Reading a nanobody interface, one round of mutations at a time

The target is a transcriptional regulator from Nostocales; the sequence shown may be only one domain of it.

Target sequence: MAQNIGIEPMHPREFKKIHDTPIYLMHRLSGYPQATITHWLADESSTRYRQPKQHVLNHFGAIHRLLSSI

Starting nanobody, numbered sequentially along the chain: QVQLQESGGGLVQAGGSLRVSCAASGRVSDIIVMAWFRQAPGKEREFLAAMITASAKQYGDSVRGRFTISRDYAKNSVDLQLDGLRPEDTAVYYCAAATGLGLLNIPEDYDYWGQGTQVTVSS

Folding the sequences together gives this model.
């Protein structure tokens, strides 16, 4: 899945840490439902946790790169 | 529908500092970008700063290094700290907000505007 344009996958948890954003803004930037994002952000040992699929990691990586180019 | 209200304008001597604030109300969860512009009499509206996230900010060239934007998502507000003020910084300062991503420095890309707050810098 390597891309020649240098976009690195990013977990939503890392995205939230770097950008210091509330979940509603993550929803506005990504289009994913807030409830879905909440499951990705739960503690990995919690039964509420859902592991994001690869395309989600790629998507947040792309958003991060876009925001970093400002 | 979002309402923006600026505050904190006033009179300050050259070299001084001032903080202007903008409070958003209404459908504030729709806001992606918050920004500051200014307009002096007889001049075009000038971009000062915009913020999406703590790591995604842009400043106008004339104010880079002197002005600092910050956003408080819990209070739905954006502040602009104005340092090193000069008489040419005298203007009405406007808060703006956008619900989509566009060019951050283009007034036409902003959906909502405040009424402005006057900043006057005396020599």
């Amino acid at each position: 899945m390597a891309q020649n344009i240098g976009i690195e996958p990013m977990h939503p948890r890392e995205f939230k840490k770097i950008h210091d954003t509330p979940i509603y803004l993550m929803h506005r930037l990504s289009g994913y439902p807030q409830a879905t994002i909440t499951h990705w952000l739960a503690d990995e040992s919690s039964t509420r946790y859902r592991q994001p699929k690869q395309h989600v990691l790629n998507h947040f990586g792309a958003i991060h790169r876009l925001l970093s180019s400002i | 529908q979002v309402q923006l209200q600026e505050s904190g304008g006033g009179l300050v001597q050259a070299g001084g500092s001032l903080r202007v604030s903008c409070a958003a109300s209404g459908r504030v969860s729709d806001i992606i970008v918050m920004a500051w512009f200014r307009q002096a009499p007889g001049k075009e509206r000038e971009f000062l700063a915009a913020m999406i996230t703590a790591s995604a900010k842009q400043y106008g060239d004339s104010v880079r290094g002197r002005f600092t934007i910050s956003r408080d998502y819990a209070k739905n507000s954006v502040d602009l700290q104005l340092d090193g003020l000069r008489p040419e910084d005298t203007a009405v300062y406007y808060c703006a907000a956008a619900t989509g991503l566009g060019l951050l420095n283009i007034p036409e890309d902003y959906d909502y505007w405040g009424q402005g707050t006057q900043v006057t810098v005396s020599s």

Both the structures and the binding outcomes below are computer predictions; nothing here was measured.

1. With respect to the target, does the V28T variant of the binder bind more tightly than the running best, which for now is the starting nanobody?

Prediction: No, binding is essentially unchanged, and the starting nanobody remains the running best. Binder residue 28 lies in CDR1, at the margin of the interface. Val28 only grazes the target's Tyr24, and Thr28 does the same. The two side chains are similar in size, so exchanging a greasy one for a slightly polar one probably matters little where contact is this thin.

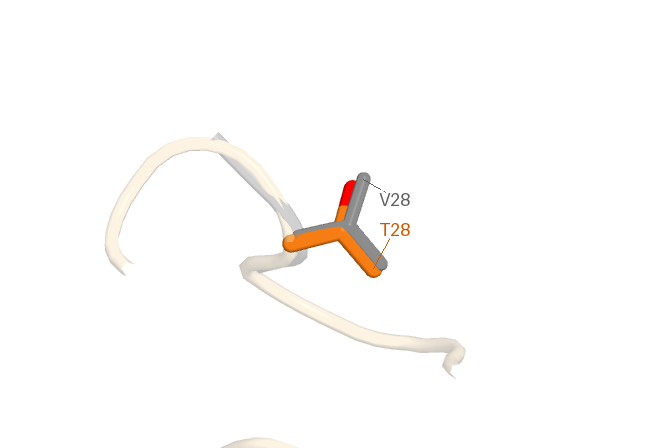
V28T in close-up, with the old side chain in gray and the new one in orange (target residues, when drawn, are blue); no target residue is close enough to be drawn here. Throughout, dashed lines are the polar contacts of just the one model drawn; the description keeps to bonds found in a majority of the models.

2. How does the I32G variant stack up against the running best on binding?

Prediction: Far behind it, so the running best is unchanged. Ile32, in CDR1, rests against Leu25 and Arg28 of the target. Gly32 has no side chain to do this and merely brushes Leu25. The binder's Leu101 picks up a contact with Leu29, but the backbone hydrogen bonding between binder Ala54 and target His19 disappears, and Ser55 trades its bond to the backbone of Ile18 for one to His19. The likeliest reason is the missing greasy bulk at position 32.

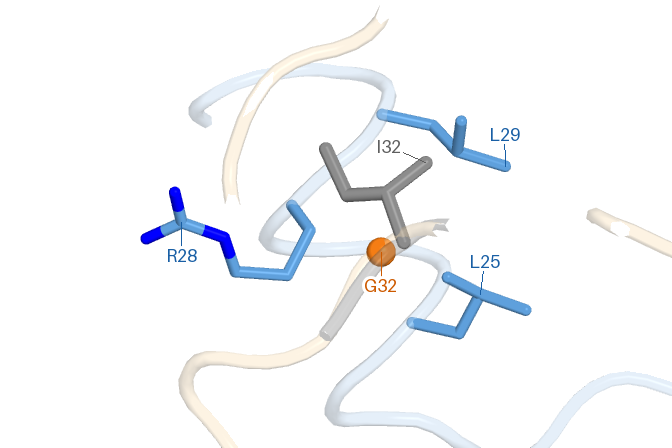
I32G in close-up, with target residues Leu25, Arg28 and Leu29.

3. Tag the T53K/A56Y/K57R/L104F variant with one of: better, worse, tie.

Prediction: Worse, by a large margin; the running best stays. Three of these residues are in CDR2 and one is in CDR3. Before the change, Thr53 hydrogen-bonds to target His19 and sits against His19 and Thr21, Ala56 lies on Leu67, Lys57 skims Ile70, and Leu104 covers Ile70. For the variant, the model finds no placement it can trust, so no new contacts can be read. Tyr is much larger than Ala, which may be hard to fit at position 56, but four mutations came together and the blame cannot be divided.

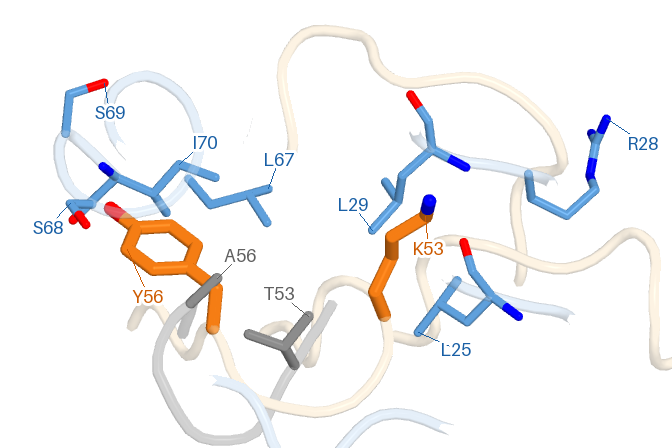
T53K and A56Y in close-up, the variant laid onto the earlier design's pose, with target residues Leu25, Arg28, Leu29, Leu67, Ser68, Ser69 and Ile70.

4. With respect to the target, does the G100A variant of the binder bind more tightly than the running best?

Prediction: No, binding is essentially unchanged, and the running best is kept. Residue 100 is in CDR3, yet neither Gly100 nor Ala100 holds any steady contact with the target. Ala adds just one small methyl group, and a change that small, away from the contacts, plausibly goes unnoticed.

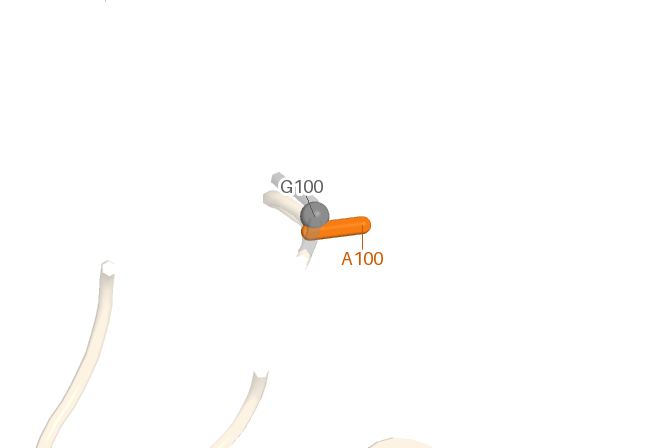
G100A in close-up; no target residue is close enough to be drawn.

5. How does the D30Y/I32N/S55D/A56P variant stack up against the running best on binding?

Prediction: Far behind it; the running best carries on. In CDR1, Asp30 uses its backbone to hydrogen-bond to target Arg28, and Ile32 rests on Leu25 and Arg28. In CDR2, the Ser55 side chain hydrogen-bonds to the backbone of Ile18, and Ala56 touches Leu67. The variant yields no dependable pose. Asn32 puts a polar group where a greasy one had met Leu25, which is a plausible contributor, though the round does not isolate it from the other three mutations.

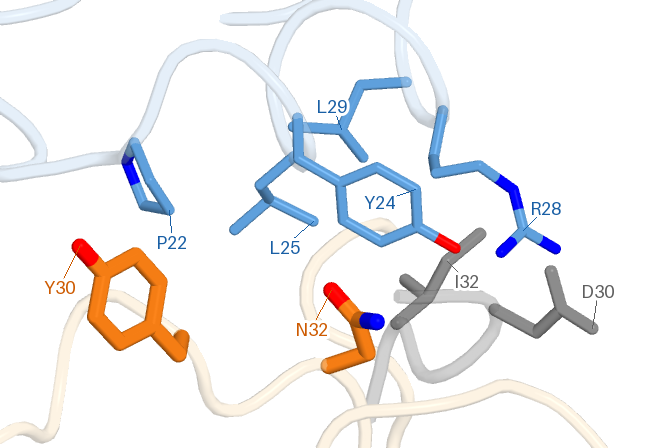
I32N and D30Y in close-up, with target residues Pro22, Tyr24, Leu25, Arg28 and Leu29.

6. Tag the L104F variant with one of: better, worse, tie.

Prediction: Worse, and the running best holds its place. Leu104, in CDR3, covers target Ile70, and Phe104 still does. What goes missing is elsewhere: the binder's Ile32 no longer rests on Leu25. Phe is bulkier than Leu and aromatic, so it may fit this spot less comfortably even though it keeps the same partner.

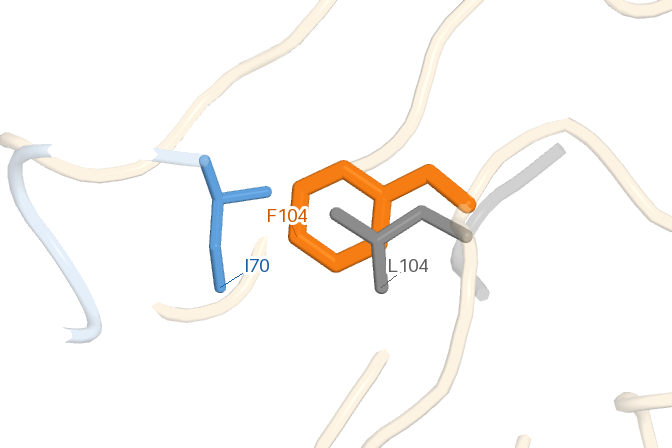
L104F in close-up, with target residue Ile70.

7. With respect to the target, does the A56V variant of the binder bind more tightly than the running best?

Prediction: No; binding is weaker, and the running best is retained. Ala56, in CDR2, sits on target Leu67. Val56 reaches both Leu67 and Ile70, which on paper looks like a gain. Next door, however, Ser55 gives up its hydrogen bond to the backbone of Ile18 and makes one to His19 instead. The added bulk at 56 may be what unsettles its neighbor, and the extra greasy contact does not make up for it.

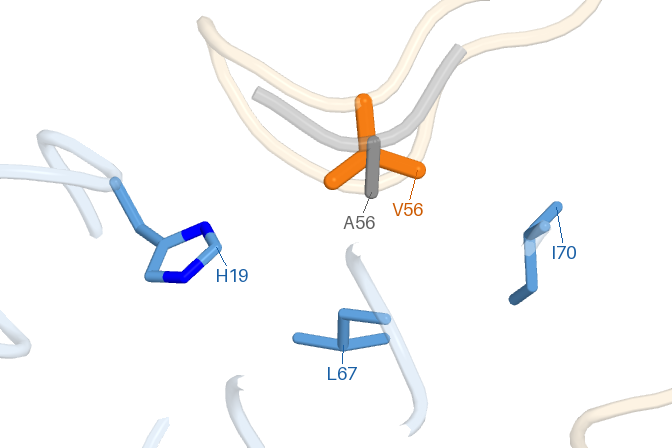
A56V in close-up, with target residues His19, Leu67 and Ile70.

8. How does the I31W variant stack up against the running best on binding?

Prediction: Behind it, so nothing is carried forward. Ile31 is a CDR1 residue that lightly touches target Tyr24 and Leu25, and Trp31 touches them just as lightly. Around it, Ile32 loses its contact with Leu25, and Ser55 again switches its hydrogen bond from the backbone of Ile18 to His19. A much larger side chain that earns no firmer contact of its own probably disturbs more than it adds.

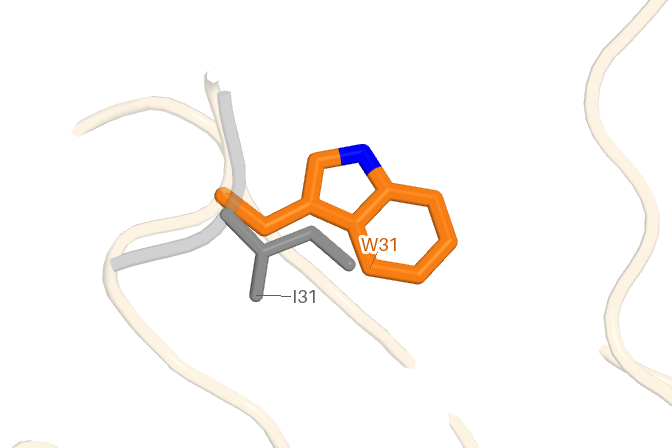
I31W in close-up; no target residue is close enough to be drawn.

9. Tag the S55G variant with one of: better, worse, tie.

Prediction: Worse, and by a wide margin; the running best stands. The side chain of Ser55, in CDR2, hydrogen-bonds to the backbone of target Ile18. Gly55 has no side chain with which to make that bond, and the model no longer arrives at a pose it can rely on. Losing the bond is a reasonable explanation, since this is the only mutation in the round.

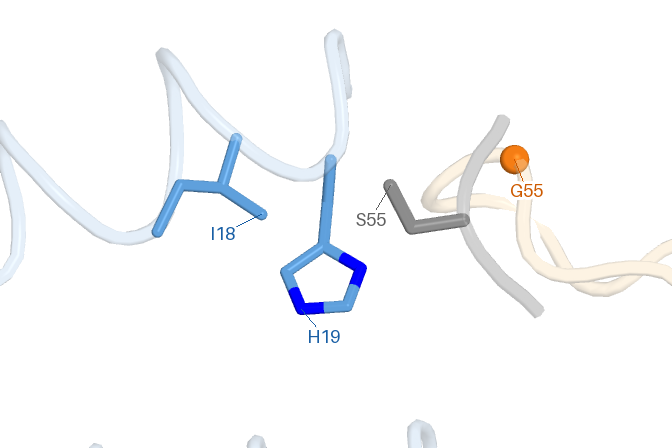
S55G in close-up, the variant laid onto the earlier design's pose, with target residues Ile18 and His19.

10. With respect to the target, does the D30E/I52V/T99I/D109N variant of the binder bind more tightly than the running best?

Prediction: Yes, it binds more tightly, and it becomes the new running best. The direct contacts hardly move. Glu30 in CDR1 and Ile99 in CDR3 keep the backbone hydrogen bonds to target Arg28 that Asp30 and Thr99 made. Val52 in CDR2 still sits on Leu67, and residue 109 in CDR3 has no steady target contact either way. The one listed gain is the binder's Leu101 settling on Leu66. That extra greasy contact may help, but the round cannot say which of the four mutations matters.

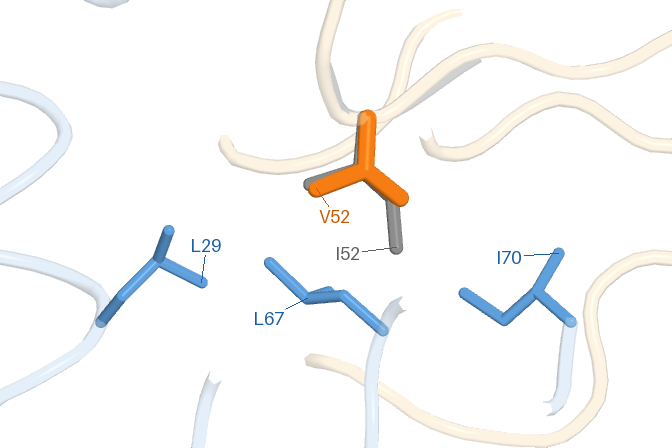
I52V in close-up, with target residues Leu29, Leu67 and Ile70.

11. How does the A54I/S55V/I99L/P107E variant stack up against the running best on binding?

Prediction: Far behind it; the design from round 10 remains the running best. Ala54 and target His19 are joined backbone to backbone, Ser55 bonds through its side chain to the backbone of Ile18, and Ile99 bonds through its backbone to Arg28. Pro107, in CDR3, has no steady contact. No trustworthy pose emerges for the variant. With four mutations made at once and no contacts to compare, the cause stays open.

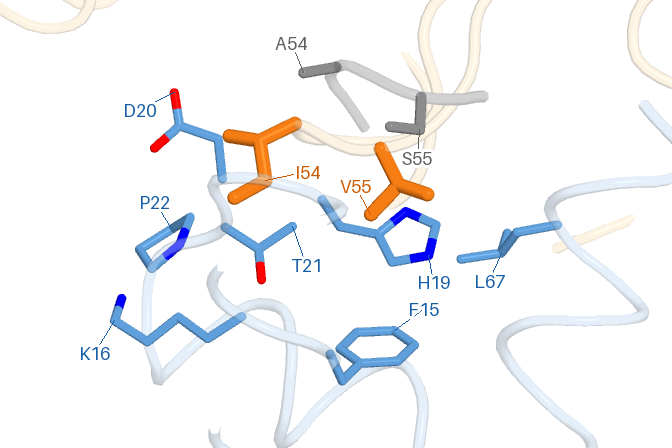
S55V and A54I in close-up, the variant laid onto the earlier design's pose, with target residues Phe15, Lys16, His19, Asp20, Thr21, Pro22 and Leu67.

12. Tag the I32Y variant with one of: better, worse, tie.

Prediction: Worse, by a large margin, so the running best is unchanged. In this running best, Ile32 rests on target Arg28. Tyr32 appears to do more: it sits against Arg28 and Leu29, and its side chain hydrogen-bonds to the backbone of Arg28. The only listed loss is Leu101's contact with Leu66. These contacts do not explain so large a drop. The bulk of the aromatic ring may carry a cost that a contact list does not show.

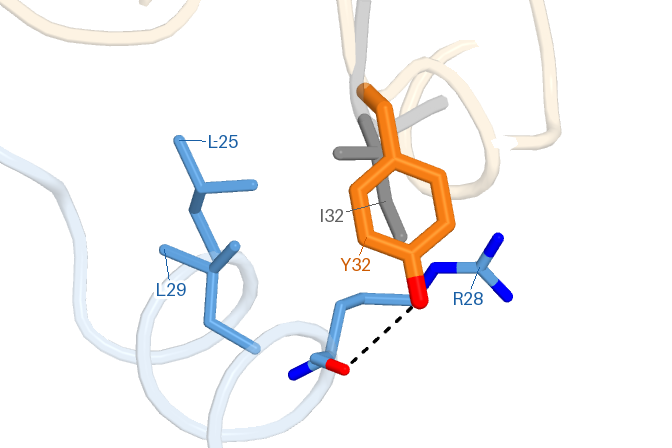
I32Y in close-up, with target residues Leu25, Arg28 and Leu29.

13. With respect to the target, does the S29E/I32Q/T53L/A56I variant of the binder bind more tightly than the running best?

Prediction: No; binding is far weaker, and the running best is kept. Ser29 sits on target Tyr24, Ile32 on Arg28 and Ala56 on Leu67, while Thr53 hydrogen-bonds to His19 and touches both His19 and Thr21. The variant has no pose worth reading. The Leu53 side chain cannot hydrogen-bond as Thr53 does, which may be part of the trouble, but the four mutations are not separated.

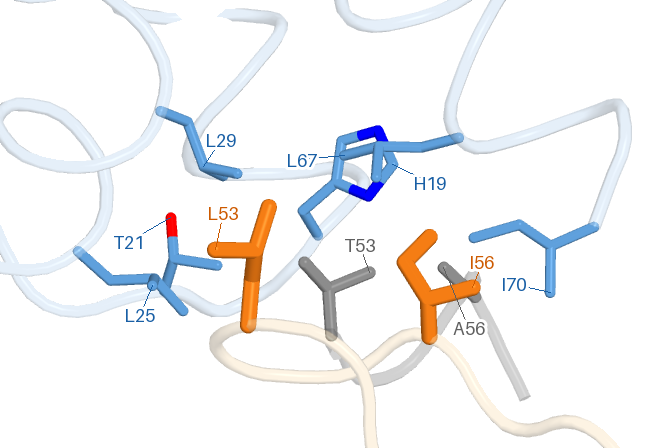
T53L and A56I in close-up, the variant laid onto the earlier design's pose, with target residues His19, Thr21, Leu25, Leu29, Leu67 and Ile70.

14. How does the S55R variant stack up against the running best on binding?

Prediction: Ahead of it, and S55R joins the design as the new running best. The Ser55 side chain had hydrogen-bonded to the backbone of target Ile18. Arg55 gives up that bond and lies against Ile18 and His19 instead. Leu101 also loses its contact with Leu66, so the gain comes despite two losses. Arg is far larger than Ser, and the broader coverage of the target is the likely benefit.

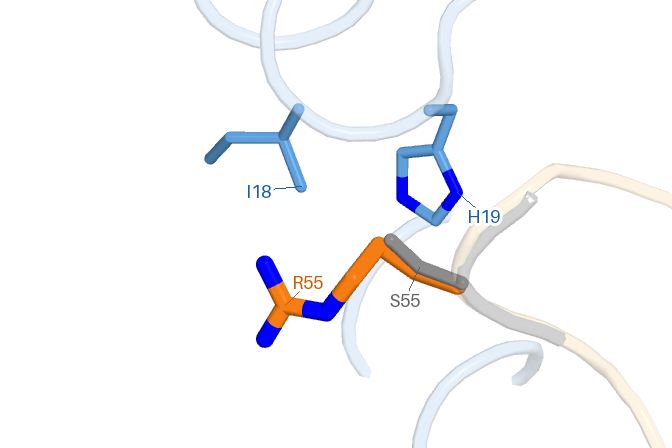
S55R in close-up, with target residues Ile18 and His19.

15. Tag the V28G/S29G/I32G/V52Y variant with one of: better, worse, tie.

Prediction: Worse, by a large margin; the running best stays. Gly28 loses its slight touch on target Tyr24, Gly29 only skims that same residue, and Gly32 leaves Arg28 for a faint contact with Leu25. Tyr52 moves from Leu67 to Leu29. Three glycines strip side chains from CDR1, which probably hurts. I32G alone was also far worse in round 2, but this round does not separate its share.

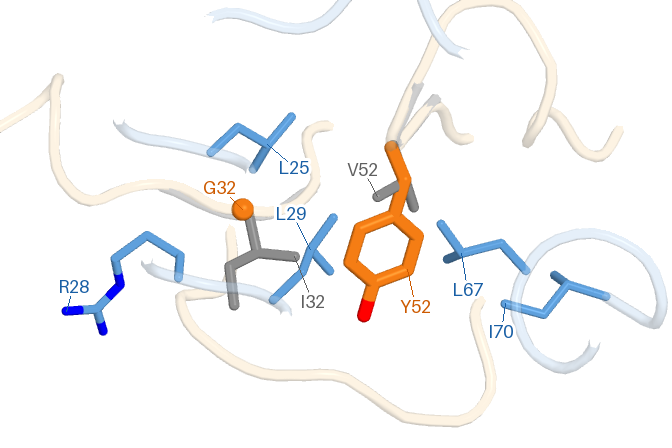
V52Y and I32G in close-up, with target residues Leu25, Arg28, Leu29, Leu67 and Ile70.

16. With respect to the target, does the S29N variant of the binder bind more tightly than the running best?

Prediction: No, binding is essentially unchanged, and the running best is not replaced. Ser29, in CDR1, sits against target Tyr24, and Asn29 does likewise. Both side chains are small, polar and uncharged, which plausibly makes them interchangeable here.

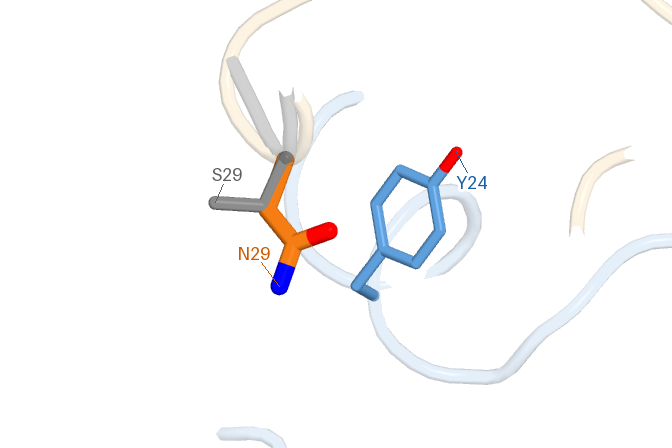
S29N in close-up, with target residue Tyr24.

17. How does the S29R/I31T/V52A/T53R variant stack up against the running best on binding?

Prediction: Far behind it, so the running best goes on as before. Ser29 sits on target Tyr24, Ile31 grazes Tyr24 and Leu25, Val52 covers Leu67, and Thr53 hydrogen-bonds to His19 while touching Thr21 as well. The model offers no firm pose for the variant. Ala52 is smaller than Val and has less to offer Leu67, a possible factor among four that cannot be told apart.

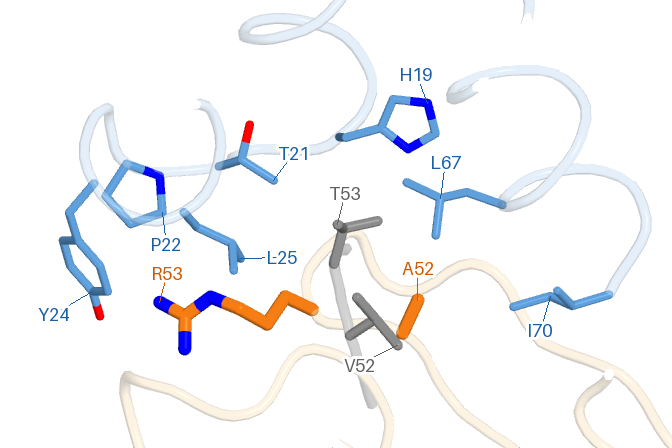
T53R and V52A in close-up, with target residues His19, Thr21, Pro22, Tyr24, Leu25, Leu67 and Ile70.

18. Tag the R55V variant with one of: better, worse, tie.

Prediction: Tie, and Arg55 is kept. Val55 rests on target Ile18 and His19, the same pair that Arg55 covers. Val is uncharged, so the positive charge of Arg is probably not essential; a side chain that can lie against these two residues seems to be enough.

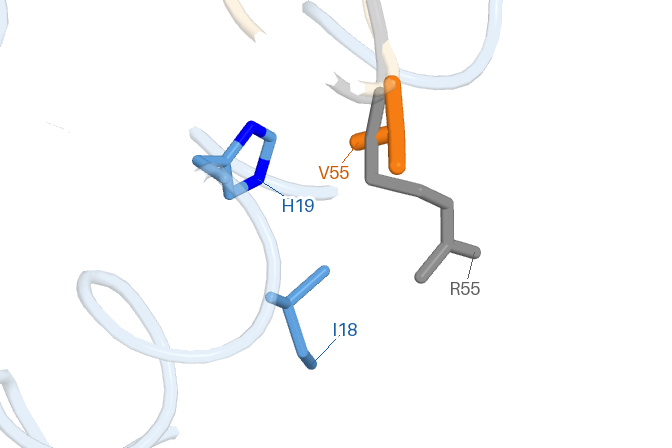
R55V in close-up, with target residues Ile18 and His19.

19. With respect to the target, does the Q58V variant of the binder bind more tightly than the running best?

Prediction: No, binding is essentially unchanged, and Gln58 stays. This CDR2 residue barely reaches target Ile70. Val58 sits on it properly, and Ala56 gains a contact with Ile70 too. Greasy contact with a greasy residue would be expected to help, yet no benefit is predicted, and the contacts do not say why.

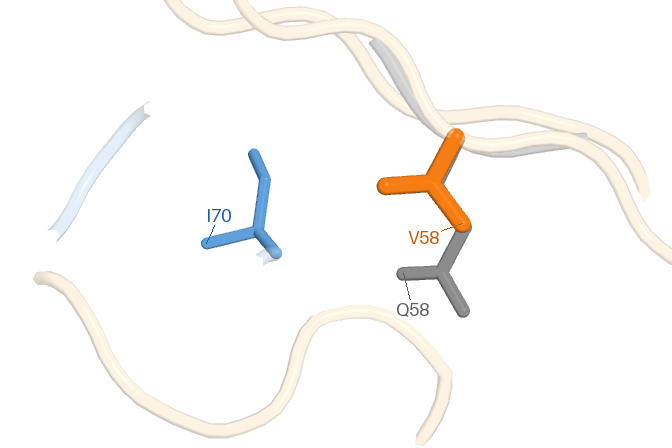
Q58V in close-up, with target residue Ile70.

The overall best is therefore the round 14 design, which carries D30E/I52V/T99I/D109N/S55R. It is predicted to bind far better than the starting nanobody, with a confidently modeled interface.

Sequence of the best design: QVQLQESGGGLVQAGGSLRVSCAASGRVSEIIVMAWFRQAPGKEREFLAAMVTARAKQYGDSVRGRFTISRDYAKNSVDLQLDGLRPEDTAVYYCAAAIGLGLLNIPENYDYWGQGTQVTVSS

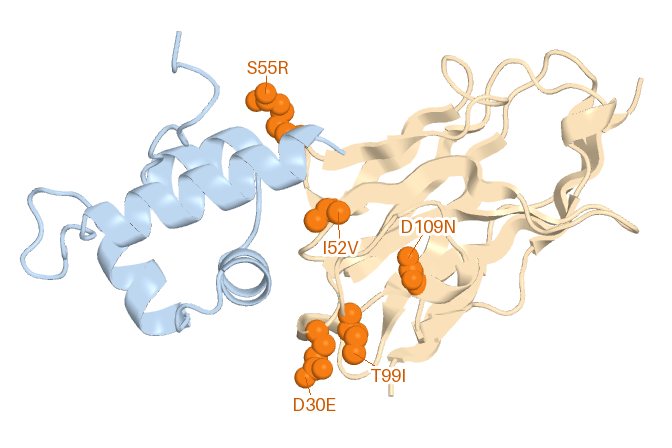
The whole final complex, with the target in pale blue, the binder in pale orange, and the side chains that differ from the start as orange spheres.

What this target wants from a binder, as far as the predictions go, is a snug fit along a mostly greasy surface, tied down by a few hydrogen bonds. Position 32 favors Ile: Gly and Tyr are each far worse alone, and the polar Asn and Gln appear only in failed combinations. Position 55 needs a side chain that engages Ile18. Ser does so by hydrogen bond, Arg and Val do so by lying against Ile18 and His19, and Gly fails. Position 56 favors small Ala over Val, and position 104 favors Leu over Phe, so more bulk is not automatically better against Leu67 and Ile70. Val at 52 suits Leu67 within the best design, though its own effect was never isolated.

Thr53 is best kept for its hydrogen bond to His19; Lys, Leu and Arg there were tried only in combinations that failed. Residues 30, 54 and 99 hold the target through their backbones, so the aim is to preserve the shape of the loops. Glu30 and Ile99 are compatible with that, while Ile54 was seen only in a failed group. Positions 28, 29, 58 and 100 tolerate the mild single swaps tried, and offer little gain. The predictions favor avoiding glycine at contact positions, large aromatics at 31, 32 and 104, and many simultaneous changes to CDR1 and CDR2.